The binder covered a largely helical face of the bacterial protein septicolysin, where aliphatic and aromatic side chains lay among charged ones, together with parts of the adjoining loops. All structures and binding effects described here were predicted from computer-generated models of the interface, and none was measured.

The target sequence was: MKLAEALQERADLNRNIEQLKNRLSSNALVQEGEQPVECPENLKQELDASISRLSYLIARINRTNCQTVVEGQTLTELIAQKDALSLKLHVYRDVVYAGSQISYRARNTEIKIRSAFSVADWQKEIDRMSKELRRLDNRLQESNWKTDLVE

The starting design, a 64-residue minibinder, was: SNSAKWGFNVFAREDEDGRDYIYVKFKDQYAARVISALDEMPPGFRFEKEREGDFIIVRAYEEN

Backbone model:
Amino acid sequence: MKLAEALQERADLNRNIEQLKNRLSSNALVQEGEQPVECPENLKQELDASISRLSYLIARINRTNCQTVVEGQTLTELIAQKDALSLKLHVYRDVVYAGSQISYRARNTEIKIRSAFSVADWQKEIDRMSKELRRLDNRLQESNWKTDLVE
Amino acid sequence: SNSAKWGFNVFAREDEDGRDYIYVKFKDQYAARVISALDEMPPGFRFEKEREGDFIIVRAYEEN
């Protein structure tokens, strides 16, 4: 199977496990004199199988990410770089917004906050990093479809 | 594995002396990454750091 297909199945398993948890909870608390709509033993068997499959996919996805190299870097390294860039962008966007609130107050007090906190220069940096993040994500998505899962 | 991952609170505040600062609160597990990002900001700010349970608080003041 392709790495992208394994990633999709992992996401589906996580969603299905959450639904099975909710179905088990709903069928564990019934009114006196009522029977569960679904058999709790069958739900538990489906949950156990889903968790077992998820454990297998997590291990194989991690192995595949560590062994697959794109332009001199492993997928693990590229994923780490994507996560790092995403975090930096989030911090910068929030700080720029907060600094803009300070700049509004400073207009009424003759404080030179604007010279110390250039929104235009920061927005250009954010825009450049946003383009880099999109490019990196596109590289990862392309590699995920081209790479076979190490089974 | 991303929205709860960062858990940032960032906003403008005013101290008891009327001085503006940027308040940054984040989970301790992100401290190295967030502090590094803040250190890459333009000069002219001093940072006051403290721990509050599982969170780190950074107050960014203008150096004037």

In the starting complex, binder residues W6, F8 and V10 followed the target helix from S86 to V95, while A12, D20 and I22 lay near target A98 and I102. The binder's second helix set R33, A37, E40 and M41 against target L87, K88, V95 and W122. Each mutant was compared with the baseline, the best design up to that point.

With R33I, the predicted interaction with the target benefited. Arginine, in the binder's second helix, had rested against target L87; isoleucine kept that contact and also reached A84. Elsewhere, binder F8, Y30 and M41 gained target D94, L87 and V91, respectively, while W6 lost S86 and F8 lost L87. A shorter, uncharged side chain probably suited this nonpolar patch beside target K88. The mutant became the baseline.

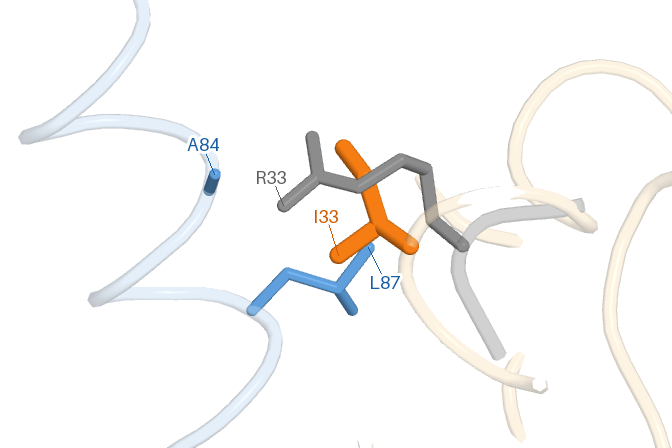
R33I beside target A84 and L87, with the old side chain in gray, the new one in orange and target residues in blue. Only one of the repeated predictions is pictured each time, with dashes for its possible hydrogen bonds; only those that persist from model to model count as bonds in the text.

A12G rendered the binder less potent in predicted binding. The alanine methyl group on the first strand had fitted against target A98 and I102, which glycine only grazed. Lost packing, perhaps with a more flexible strand, seemed to outweigh small contact gains elsewhere, and alanine was retained.

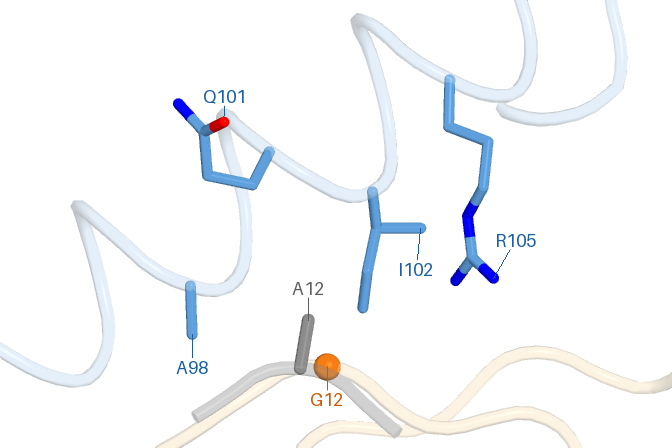
A12G with target A98, Q101, I102 and R105.

For F8D, the computed change in binding was a large decrease. Phenylalanine, in a binder loop, had lain across target H90, V91 and D94. The mutant could not be placed reliably on the target, so its contacts were unknown, but a carboxylate would plausibly sacrifice hydrophobic packing and repel D94. The mutation was discarded.

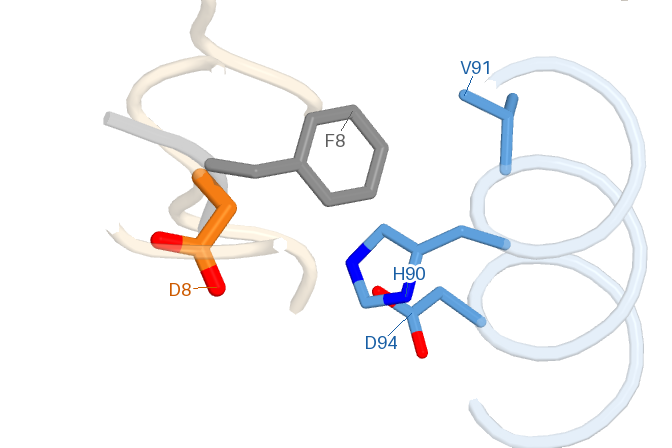
F8D with target H90, V91 and D94.

The modelled interaction between the target and the P42L mutant improved. Proline, in the loop after the second helix, had touched target W122, whereas leucine engaged V95 and F117, probably filling this hydrophobic region better. Other contacts shifted too: binder A37 moved from target K88 to V91, and binder I22 withdrew from A98 and F117. P42L joined R33I in the baseline.

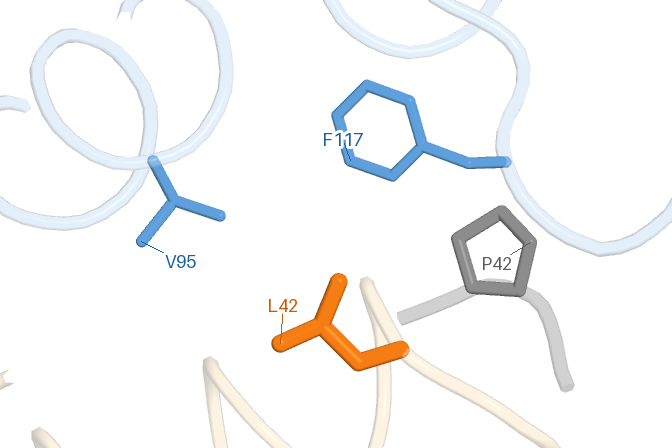
P42L near target V95 and F117, with the old binder superimposed on the new pose.

I33T left the binder's predicted potency about the same. Threonine preserved the contacts with target L87 and K88 but gave up A84. This suggested that the earlier gain here owed more to replacing the long, cationic arginine than to reaching A84. The baseline kept isoleucine.

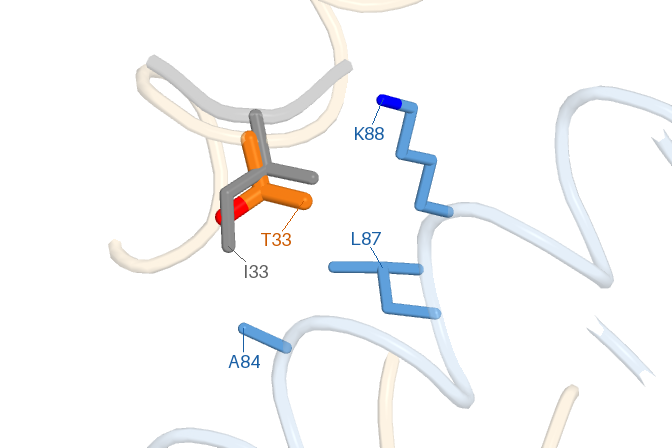
I33T with target A84, L87 and K88.

For W6M, the predicted effect on binding was a steep decline. Tryptophan in the first helix had spanned target S86, L87 and H90, of which methionine met only L87. A narrow, flexible chain apparently could not replace the broad indole ring on the helix surface, and tryptophan stayed.

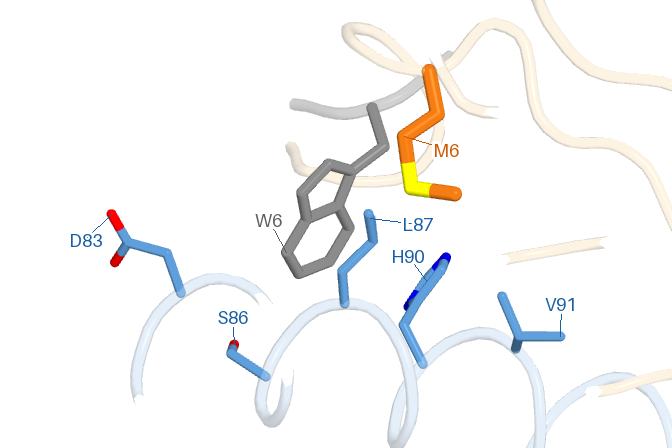
W6M with target D83, S86, L87, H90 and V91.

With F8L, the computed interaction grew stronger. Leucine held on to target H90 and V91 but no longer met D94, and binder M41 lost a backbone hydrogen bond to target W122. These losses did not explain the improvement, although a smaller hydrophobic group may have sat more comfortably beside the aspartate. The baseline became R33I+P42L+F8L.

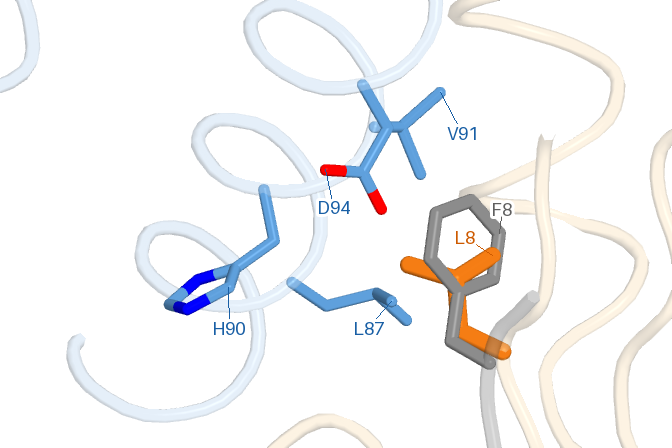
F8L with target L87, H90, V91 and D94.

F11E made the binder neither appreciably more nor less potent in the predictions. Both phenylalanine and glutamate at this first-strand position only brushed target A98, so the side chain was probably too peripheral for its charge to matter. The mutation was not carried forward.

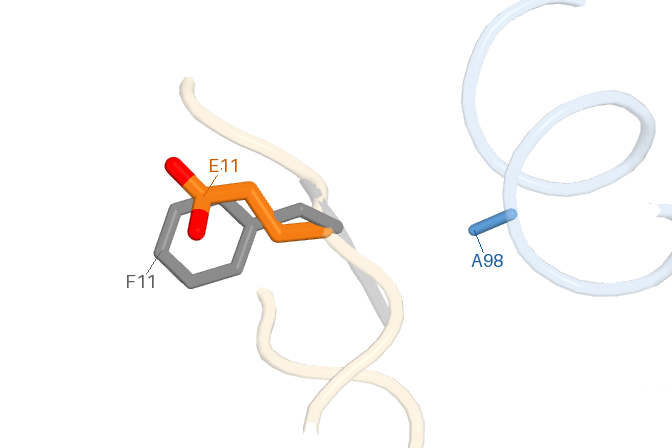
F11E with target A98.

For G18Y, essentially no change in binding was computed. Neither residue, on the second strand, made a lasting contact with the target, and the added ring presumably remained in solvent. Binder I22 regained target A98 without evident benefit, and the baseline stood.

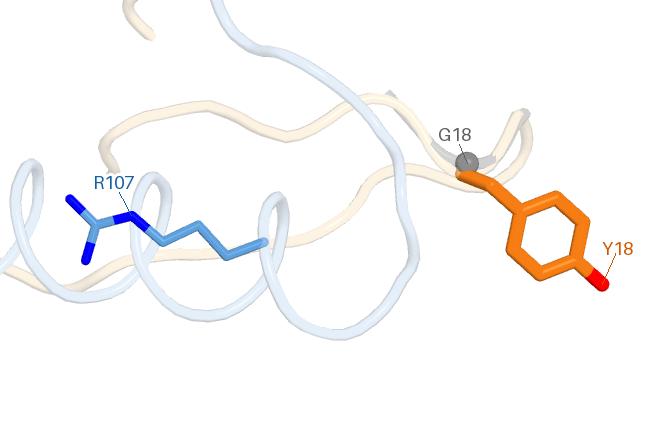
G18Y with target R107.

The predicted interaction between the target and the P43V mutant was largely unaffected. This loop proline had only skimmed target A116, and valine found no consistent partner. A salt bridge appeared between binder E62 and target R114, but position 43 seemed to contribute little, unlike its neighbour at 42. Proline was kept.

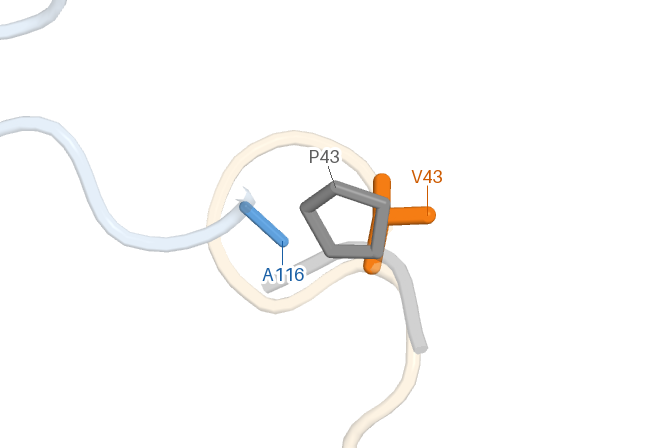
P43V with target A116.

D20V left the modelled binder about as potent as before. Aspartate and valine on the second strand both leaned against target I102. Making this contact more hydrophobic brought no clear advantage, perhaps because it lay at the exposed rim, and the baseline was unchanged.

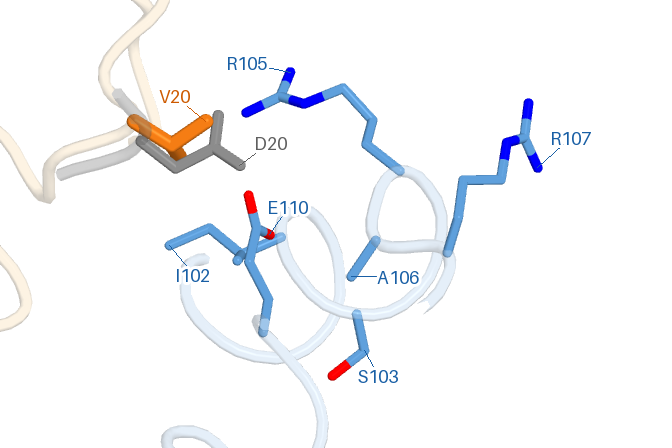
D20V with target I102, S103, R105, A106, R107 and E110.

For L38M, the expected change in binding was negligible. Leucine in the second helix had been at the edge of contact with target V91 and V95, and methionine approached only V91. Binder I22 recovered target A98, and M41 its backbone hydrogen bond to W122, with no net effect. The mutation was set aside.

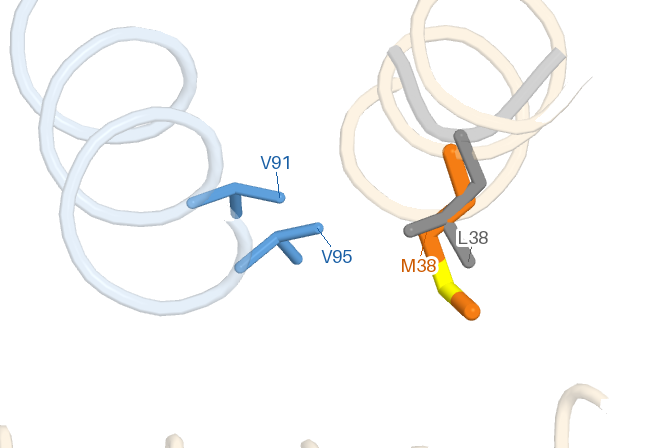
L38M with target V91 and V95.

With L8R, the predicted interaction suffered. Arginine left target H90 and V91, forming a salt bridge with D94 and lying against Y97 instead. Neither this nor the restored backbone hydrogen bond of binder M41 compensated. Taken with F8D, the result implied that this loop position favored hydrophobic packing over a charge of either sign, and leucine remained.

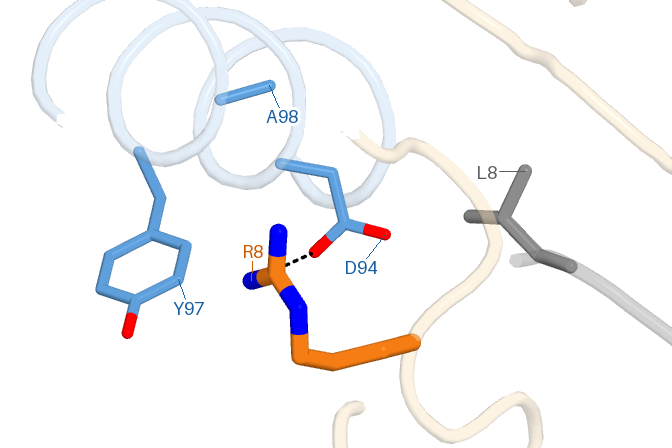
L8R near target D94, Y97 and A98, with the old binder superimposed on the new pose.

E40D had little bearing on the binder's computed potency. Glutamate in the second helix had formed a salt bridge with target K88 and a hydrogen bond with Y92; the shorter aspartate lost both and scarcely reached Y92 and W122. Competition from water may have made these polar bonds worth little. The baseline retained glutamate.

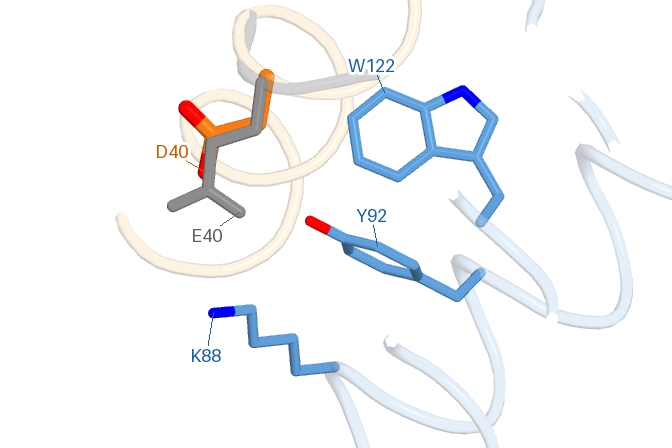
E40D with target K88, Y92 and W122.

For L42M, the predicted difference in binding was close to none. Leucine in this baseline contacted target V95, F117 and W122, and methionine maintained V95 and F117. Either side chain apparently supplied the hydrophobic reach that proline had lacked, and leucine was kept.

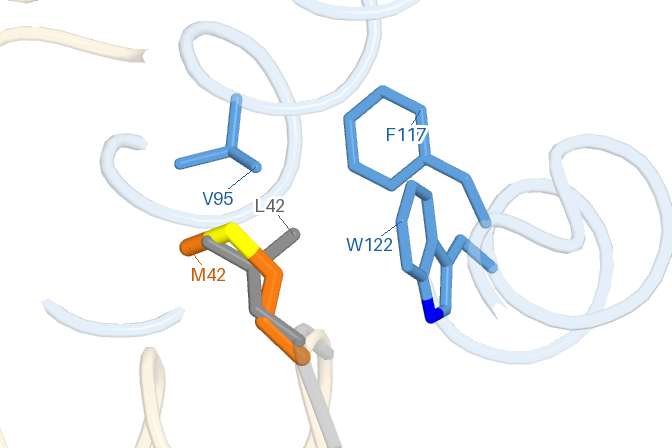
L42M with target V95, F117 and W122.

The modelled interaction between the target and the V10K mutant suffered severely. Valine on the first strand had nestled against target D94 and V95. Lysine formed a salt bridge with D94 but lost V95, and the ion pair probably could not repay the lost packing and the cost of partly burying a charge. The mutation was rejected.

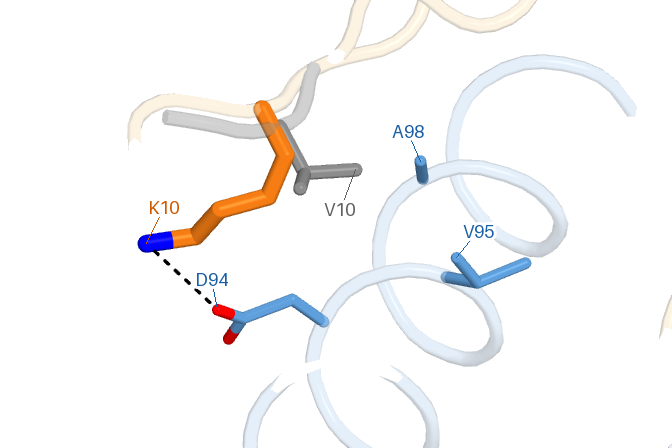
V10K with target D94, V95 and A98.

The best design overall was R33I+P42L+F8L, which ranked far above the start in predicted binding and had a confidently modelled interface.

Its sequence was: SNSAKWGLNVFAREDEDGRDYIYVKFKDQYAAIVISALDEMLPGFRFEKEREGDFIIVRAYEEN

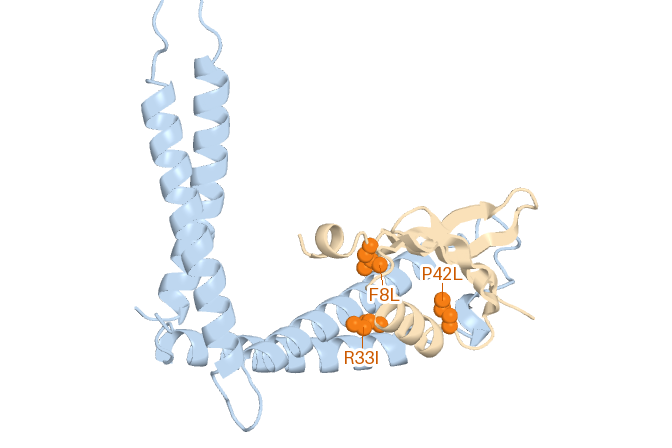
The final complex, with the target in pale blue, the binder in pale orange and the side chains that differ from the start as orange spheres.

Taken together, the predictions favored a binder that laid well-fitted hydrophobic side chains along the target helix and its neighbouring surface. They preferred a broad aromatic ring at binder position 6, over target S86, L87 and H90; leucine at 8, against H90 and V91; valine at 10, against V95; and the alanine methyl group at 12, against A98 and I102. Position 33 was best served by a compact, uncharged residue, isoleucine or threonine, beside target L87, and position 42 by leucine or methionine reaching V95 and F117.

The predictions disfavored trimming the side chains at binder positions 6 and 12, arginine at 33, proline at 42, and the charges tried at 8 and 10, even when these paired with target D94. Binder positions 11, 18, 20, 38, 40 and 43 each tolerated the one substitution tested. On this surface, computed binding appeared to depend more on close nonpolar packing than on salt bridges.